User: What surface does this nanobody cover on its target, an XkdX family protein from Lachnospiraceae?

Target: MNRTYENCKLIIESNRYTYDDMFNKIDLFLMVGRITEAEYVELTGLLTPPEPTPEPEPTDPVTPVEPPAETPSEEPETPVEETV

Starting binder: EVQLVESGGGLVQPGGSLRLSCAASGRFYGISYMAWYRQAPGKGRELVAGILSNGTIVYADSVKGRFTISRDNAKNTLYLQMNSLRPEDTAVYYCVASVMVAVGGNPNNLRAAVYWGQGTLVTVSS

Structure prediction before any mutation:
């Protein structure tokens, strides 16, 4: 039983999240190995998107969504620690 | 479908530098997560560095201060600048992305899908 997955599912089912924040958390959990790819696809599929964004497009070259600059690397570092 | 193509691997002496690139191509509607993983011979795959869609960057402790991850959103390309390389950095480096793809070709129905590159070998040898 995957506790991280279960906790994410409970938060989503209680509708106590914002789309972007929860999606980023689920991304992080996959990246550090706390959930599997199958769990990731399930959890992200349960999220309710906000109002439709204007004109979704394929990822052809477009204006950057944020300034061109590396994010400072002072963010909390999470070691890759997970059961294999 | 979506493809990730890595490049930039090779043989380098300890203390040297390499820059890895990973270009994402195909039909998708955004990238929510990109990262580099590596797998040394006889070991499990481990996270090296990743970038979330909100710009948050995570590094493994073993590479912090030596490696820099970055992404060019206009080119959908992920980079890893590897400095001060050590023999223990020898591994196959894999690019990974979570991208938004259309279900059944319908751009109003998107889902996240995870793709892996084929890997690029980095050998650090004295």
């Amino acid at each position: 039983m995957n506790r991280t997955y279960e906790n994410c599912k409970l938060i989503i089912e209680s509708n106590r999240y914002t789309y972007d924040d929860m999606f980023n958390k689920i991304d992080l959990f996959l990246m550090v190995g706390r959930i599997t790819e199958a769990e990731y696809v399930e959890l992200t599929g349960l999220l309710t998107p906000p109002e439709p964004t204007p004109e979704p497009e394929p990822t052809d070259p477009v204006t950057p969504v944020e300034p061109p600059a590396e994010t400072p690397s002072e963010e909390p570092e999470t070691p890759v620690e997970e059961t294999v | 479908e979506v493809q990730l193509v890595e490049s930039g691997g090779g043989l380098v002496q300890p203390g040297g530098s390499l820059r890895l690139s990973c270009a994402a191509s195909g039909r998708f509607y955004g990238i929510s997560y990109m990262a580099w993983y590596r797998q040394a011979p006889g070991k499990g795959r481990e996270l090296v560095a990743g970038i979330l869609s909100n710009g948050t960057i995570v590094y493994a402790d073993s590479v912090k201060g030596r490696f820099t991850i970055s992404r060019d959103n206009a080119k959908n390309t992920l980079y890893l600048q590897m400095n001060s390389l050590r023999p223990e950095d020898t591994a196959v480096y894999y690019c990974v992305a979570s991208v938004m793809v259309a279900v059944g070709g319908n751009p109003n129905n998107l889902r996240a899908a995870v793709y892996w590159g084929q890997g690029t070998l980095v050998t650090v040898s004295s």

Expert: It covers a helical face where the target's Phe23, Leu28, Leu30, Met31 and Tyr40 lie beside polar Asn24 and acidic Asp27 and Glu37. All structures here are modelled, so every binding effect is a prediction. Numbering is sequential along each chain, with no antibody scheme, and the parent sequence means the best design so far.

User: Is the mutant with phenylalanine 28 to tyrosine, glycine 30 to alanine and alanine 112 to arginine a weaker or stronger partner?

Expert: Weaker, the prediction suggests. In CDR3, Arg112 keeps alanine's contacts with target Phe23 and Tyr40, reaches Thr44 and forms a salt bridge with Asp27. However, the binder shifts, and CDR1 position 28 loses target Thr59. No one change can be blamed.

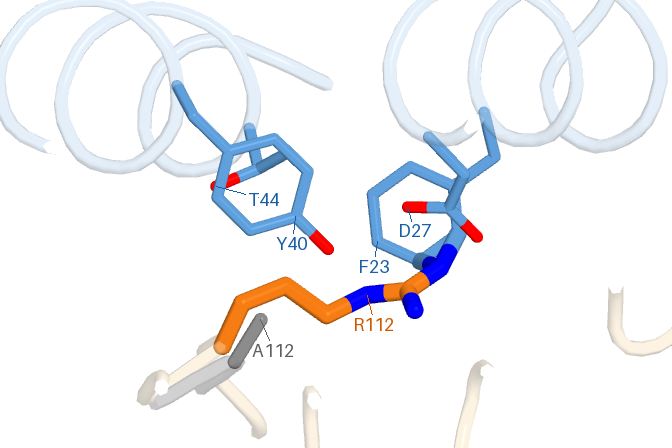
Alanine 112 to arginine near target Phe23, Asp27, Tyr40 and Thr44, with the old side chain gray, the new orange and target residues blue. Here and below, any dashes link polar atoms that lie close in one sampled model; some don't hold up in repeat predictions, and the text doesn't count them.

User: Explain what serine 32 to aspartate, tyrosine 33 to isoleucine and glycine 55 to glutamate do.

Expert: They severely impair predicted binding, leaving no reliable pose. In the parent's CDR1, Ser32 hydrogen-bonds to target Tyr40, and Tyr33 covers target Asp27, Leu30 and Met31. Adding acid near Asp27 while removing that ring may be costly.

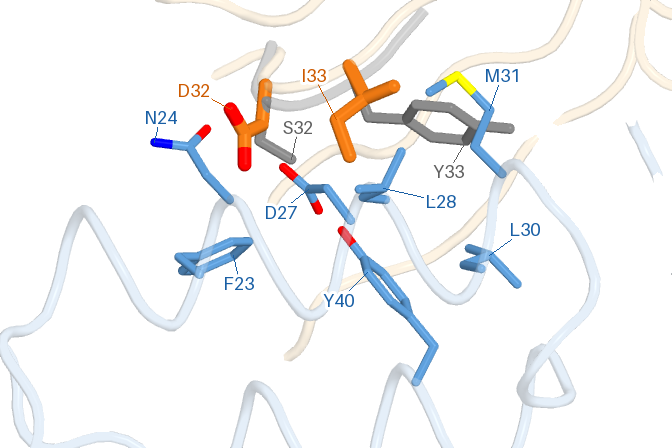
Serine 32 to aspartate and tyrosine 33 to isoleucine, overlaid on the parent pose near target Asp27, Met31 and Tyr40.

User: Should serine 53 to alanine, asparagine 54 to tryptophan and valine 114 to alanine make binding worse?

Expert: Yes, far worse in the model, which cannot place this mutant confidently. The parent's Ser53 and Asn54 in CDR2 meet target Asn24, and its Val114 meets target Glu37 and Tyr40, so both patches may suffer.

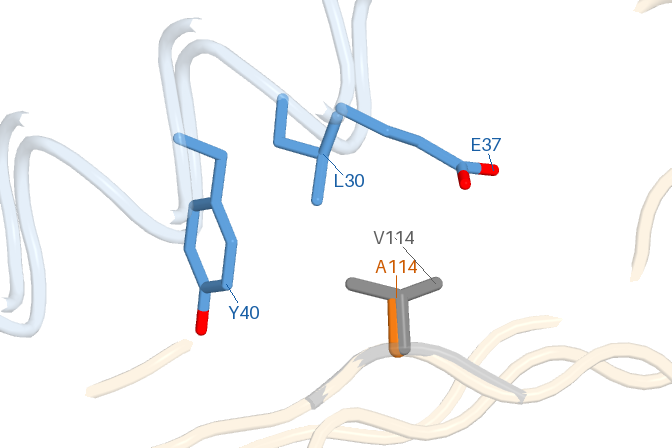
Valine 114 to alanine, overlaid on the parent pose near target Leu30, Glu37 and Tyr40.

User: Hypothetically, would isoleucine 57 to tryptophan make binding worse or better?

Expert: Neither, as predicted. The pose moves, but neither side chain at this CDR2 position steadily touches the target.

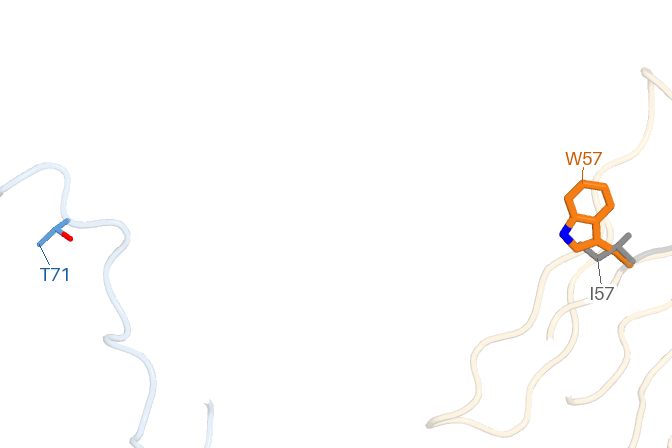
Isoleucine 57 to tryptophan, with target Thr71.

User: I'm considering ordering the tyrosine 59 to valine mutant. Does it bind better or worse?

Expert: Expect about the same. This CDR2 position also lacks a lasting contact before or after, and the change is not kept.

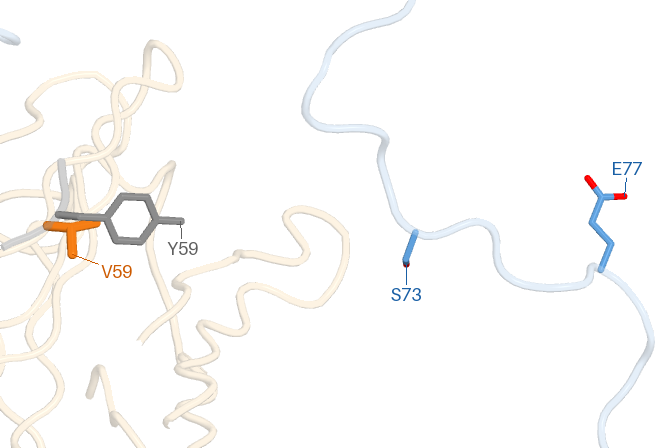
Tyrosine 59 to valine, with target Ser73 and Glu77.

User: Does tyrosine 33 to asparagine give a weaker or stronger partner?

Expert: A weaker one, by prediction. Asn33 hydrogen-bonds to target Asp27 and still touches Met31, but loses Leu30 as the binder shifts. A small polar group seems a poor substitute for the ring's broad packing surface.

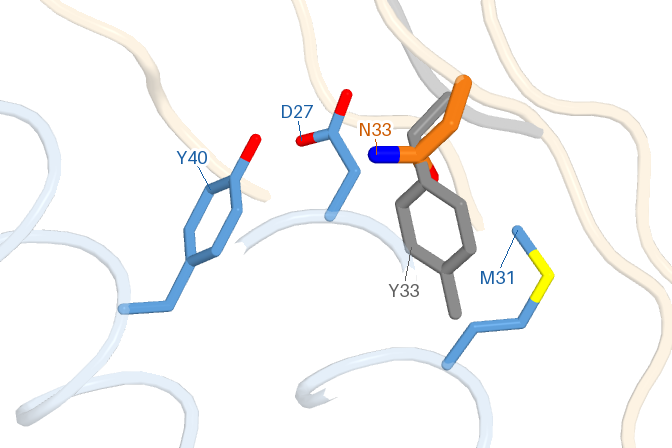
Tyrosine 33 to asparagine, with target Asp27, Met31 and Tyr40.

User: What do tyrosine 29 to aspartate, serine 32 to arginine and valine 114 to leucine do?

Expert: They enhance predicted binding, and this mutant becomes the parent sequence. In an adjusted pose, Arg32 still meets target Phe23 and trades serine's bond to Tyr40 for a hydrogen bond to Asn24 and a salt bridge with Asp27. The binder's Leu114 rests against target Leu30 and Glu37, while its Asp29 has no steady partner. The charge pairing is a plausible cause, though not isolated here.

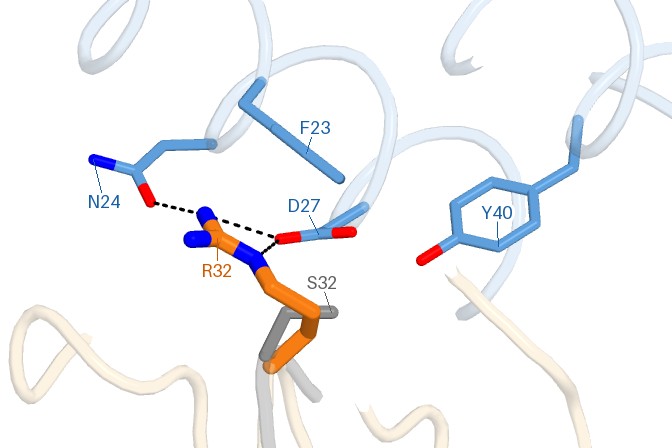
Serine 32 to arginine, with target Phe23, Asn24, Asp27 and Tyr40.

User: Should the glycine 50 to tryptophan mutant bind worse than this parent?

Expert: Yes, it is predicted to be much worse, with no dependable pose. Gly50 in CDR2 just grazes target Met31, which neighbouring binder side chains surround. There is probably no room for a bulky indole.

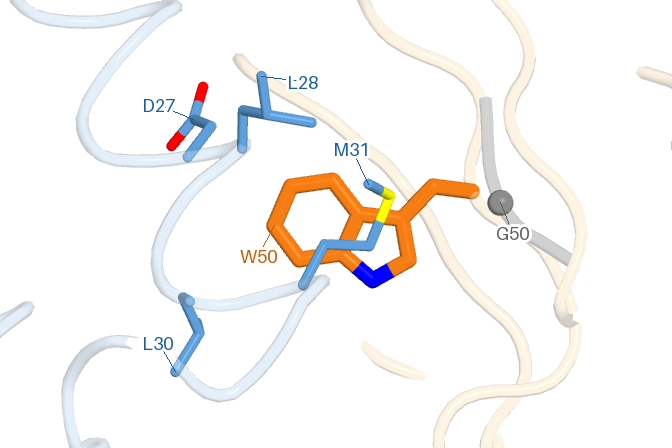
Glycine 50 to tryptophan, with target Asp27, Leu28, Leu30 and Met31.

User: Would arginine 32 to tyrosine, asparagine 54 to isoleucine and valine 58 to proline make binding worse or better?

Expert: Far worse, as modelled, and no convincing complex emerges. Tyrosine cannot keep the salt bridge to target Asp27, isoleucine removes a polar neighbour of Asn24, and proline may distort the binder strand that meets Met31.

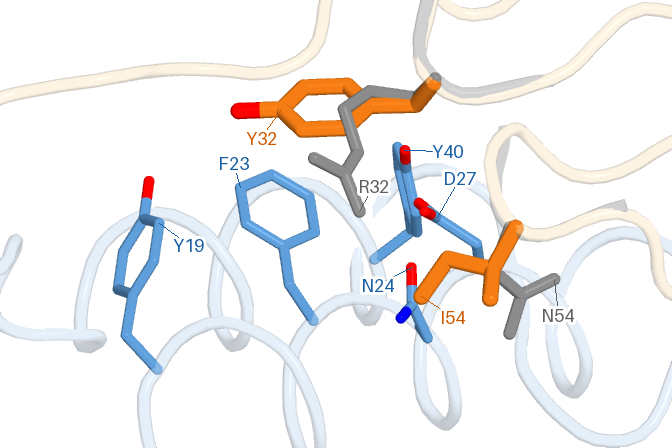
Arginine 32 to tyrosine and asparagine 54 to isoleucine, overlaid on the parent pose near target Phe23, Asn24 and Asp27.

User: If I order serine 98 to glutamine, should I expect better or worse binding?

Expert: Neither is predicted, so the parent stays. Gln98 in CDR3 still leans on target Tyr40 without serine's hydrogen bond, and contacts with target Phe23 and Leu30 drop out elsewhere. That bond appears dispensable.

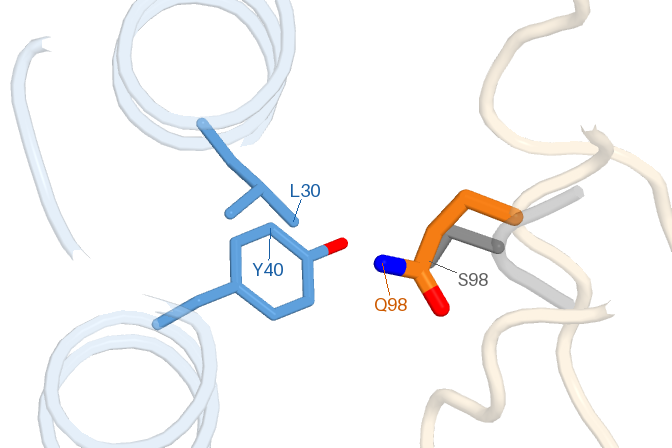
Serine 98 to glutamine, with target Leu30 and Tyr40.

User: Is the mutant with arginine 32 to isoleucine, tyrosine 33 to valine and leucine 114 to arginine weaker or stronger?

Expert: Much weaker in the prediction, with its placement unresolved. It removes the charge paired with target Asp27 and the ring over Met31, and puts a charge where leucine met target Leu30. Any of these could contribute.

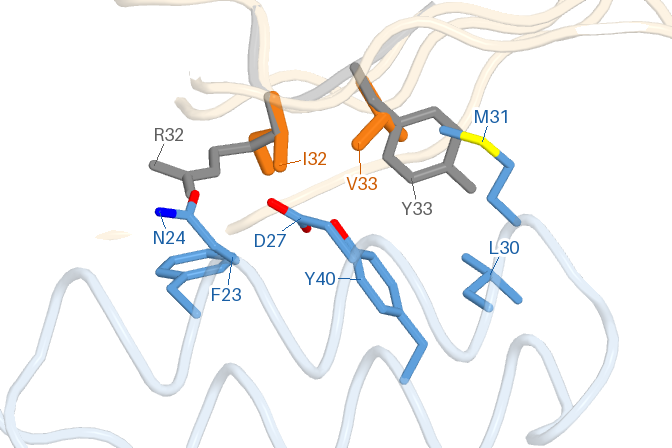
Arginine 32 to isoleucine and tyrosine 33 to valine, overlaid on the parent pose near target Asp27, Leu30 and Met31.

User: Explain what tyrosine 33 to phenylalanine does.

Expert: It improves computed binding and is carried forward. Phe33 retains target Asp27, Leu30 and Met31 and adds Tyr40, while framework Trp116 gains packing against target Glu37. Only a hydroxyl is removed, which suggests that a plain ring settles better into this largely nonpolar spot.

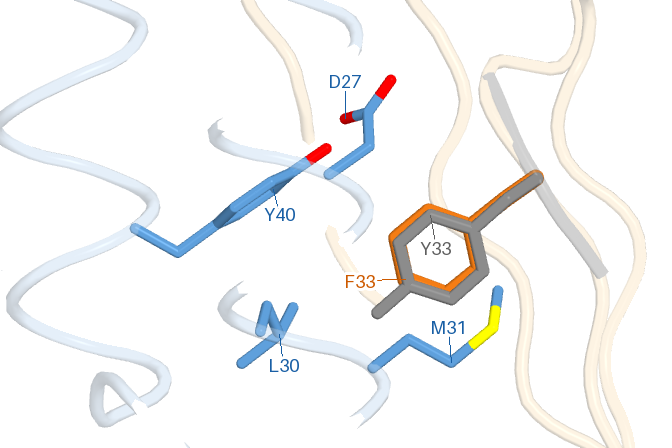
Tyrosine 33 to phenylalanine, with target Asp27, Leu30, Met31 and Tyr40.

User: Should arginine 32 to phenylalanine, leucine 52 to lysine and methionine 100 to tryptophan weaken binding?

Expert: Yes, greatly, according to the model, which finds no trustworthy pose. Besides removing arginine's charge, they put lysine where leucine met target Asp27, Leu28 and Met31, and a larger group where methionine met Phe23. Buried charge and crowding are both possible.

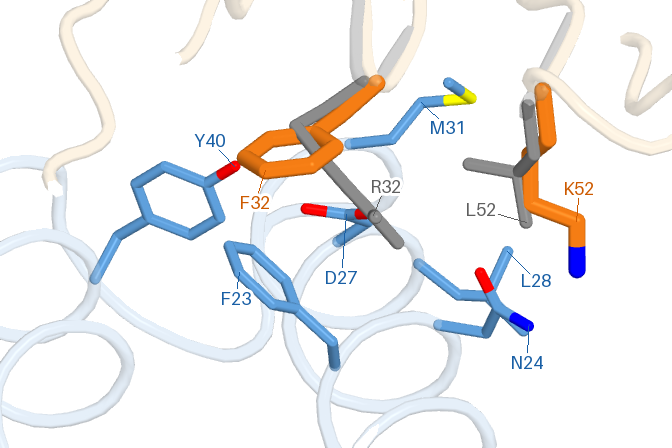
Leucine 52 to lysine and arginine 32 to phenylalanine, overlaid on the parent pose near target Phe23, Asp27, Leu28 and Met31.

User: Would arginine 32 to glutamate alone be worse or better?

Expert: Worse, by prediction. Glu32 still touches target Phe23 and Asp27, but like charges now replace the salt bridge. Contacts with target Met31, Val32 and Tyr40 are lost elsewhere too. This single change supports a preference for positive charge here.

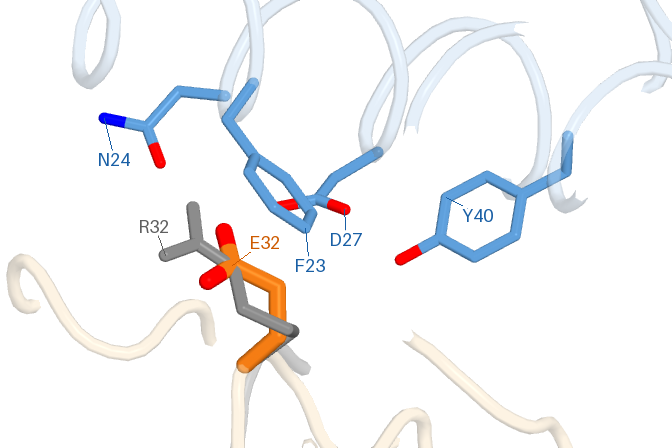
Arginine 32 to glutamate, with target Phe23, Asn24, Asp27 and Tyr40.

User: I might order aspartate 29 to tyrosine, asparagine 108 to leucine and leucine 114 to valine together. Better or worse?

Expert: Better; predicted binding improves, making this the parent sequence. Binder positions 29 and 114 regain their starting residues. The pose shifts, and Val114 keeps target Glu37 and Tyr40 but gives up Leu30. Binder positions 29 and 108 make no steady contact before or after, so the contacts don't explain the gain.

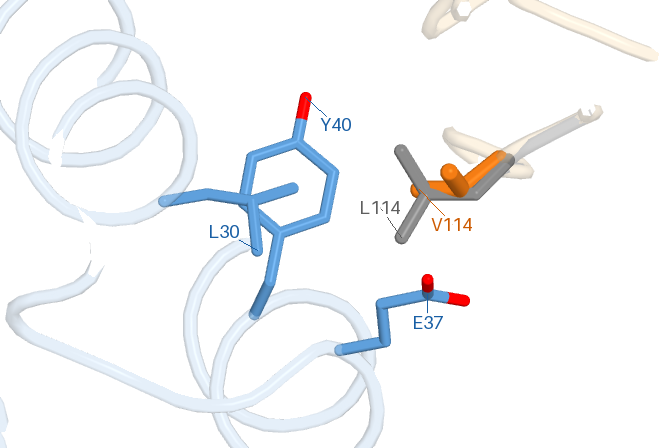
Leucine 114 to valine, with target Leu30, Glu37 and Tyr40.

User: Do leucine 52 to tryptophan, glycine 105 to asparagine and alanine 112 to methionine give a weaker or stronger partner?

Expert: A far weaker one, as computed. The binder's Trp52 and Met112 keep their predecessors' partners, and Trp52 adds a hydrogen bond to target Asp27. Yet the binder moves, and its Ala35, Leu47 and Asn54 lose target Met31, Val32 and Asn24, respectively. The added bulk may prop the surfaces apart.

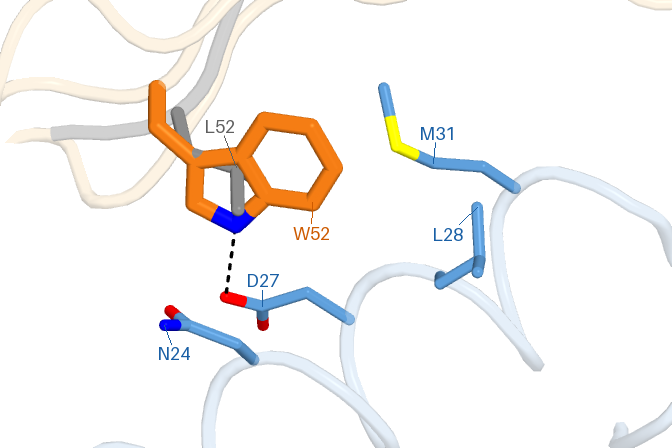
Leucine 52 to tryptophan, with target Asn24, Asp27, Leu28 and Met31.

User: Explain the effect of arginine 32 to tyrosine, phenylalanine 33 to methionine and asparagine 54 to leucine.

Expert: They sharply impair predicted binding. The repositioned binder gains hydrogen bonds to target Tyr19, Asn24 and Asp27. These apparently cannot make up for losing the salt bridge, the ring's contact with target Tyr40, and packing elsewhere against Phe23, Met31 and Val32.

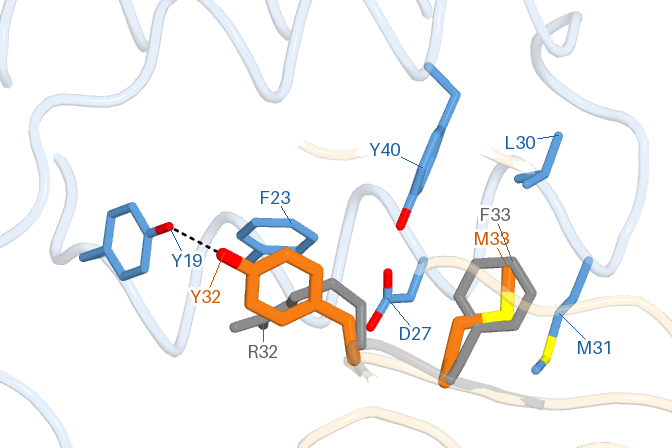
Phenylalanine 33 to methionine and arginine 32 to tyrosine, with target Tyr19, Phe23, Asp27 and Met31.

User: Should the glycine 105 to aspartate mutant bind worse than the parent?

Expert: No, it is predicted to be about the same, and is not kept. The pose shifts, but Gly105 in CDR3 only brushes Ser73 in a target loop, and aspartate finds no stable partner, so little seems at stake.

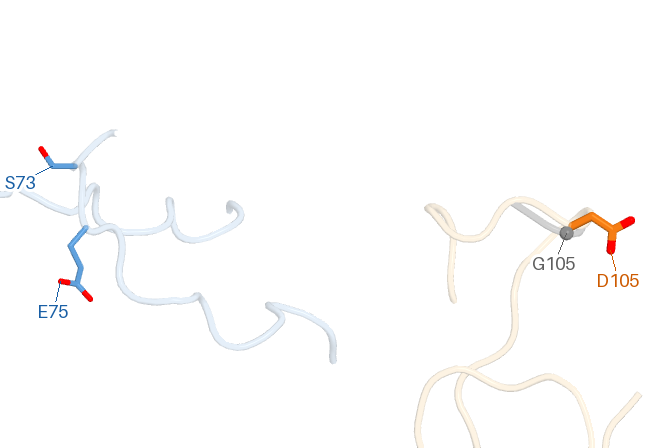
Glycine 105 to aspartate, with target Ser73 and Glu75.

User: Hypothetically, would arginine 27 to leucine, glycine 104 to alanine and alanine 112 to leucine make the binder worse or better?

Expert: Worse, in the prediction. Binder positions 27 and 104 have no steady contacts either way. Leu112 keeps target Phe23 and Tyr40 and reaches Thr44, but the pose moves. Every mutant enlarging position 112 fares worse, hinting at limited room, although each carries other changes.

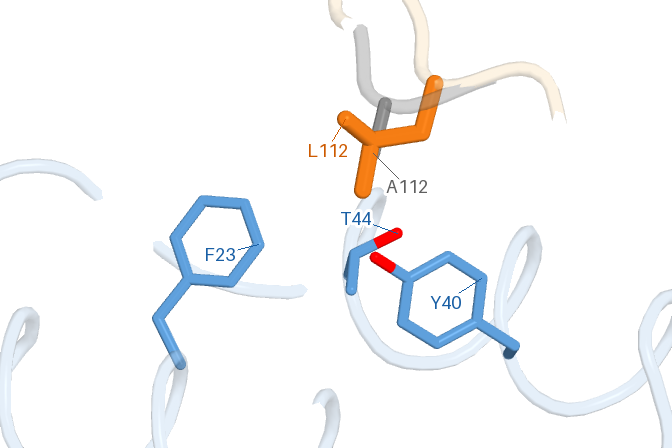
Alanine 112 to leucine, with target Phe23, Tyr40 and Thr44.

User: Which design ranks best overall?

Expert: The best is this sequence: EVQLVESGGGLVQPGGSLRLSCAASGRFYGIRFMAWYRQAPGKGRELVAGILSNGTIVYADSVKGRFTISRDNAKNTLYLQMNSLRPEDTAVYYCVASVMVAVGGNPLNLRAAVYWGQGTLVTVSS

It is predicted to bind far better than the start, and differs by serine 32 to arginine, tyrosine 33 to phenylalanine and asparagine 108 to leucine. Its interface is modelled with confidence.

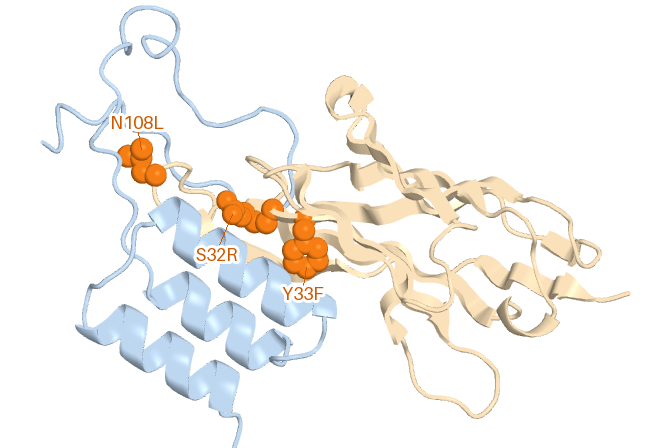
The final complex, with the target pale blue, the binder pale orange and side chains that differ from the start as orange spheres.

User: What does this target want from a binder?

Expert: The predictions favor arginine at binder position 32, pairing with target Asp27 and Asn24, and phenylalanine at 33, lying against target Leu30, Met31 and Tyr40. Around target Met31, they favor keeping the binder's mostly nonpolar cradle of Ala35, Tyr37, Leu47, Leu52 and Val58, with Gly50 leaving space. The binder's Met100, small Ala112 and aliphatic Val114 cover target Phe23, Tyr40 and Glu37.

They disfavor an acid at binder position 32, a small polar residue at 33 and bulk at 50. Less certainly, they also disfavor charged or larger side chains at 52 and 112. Extra hydrogen bonds seem a poor trade when existing packing is lost.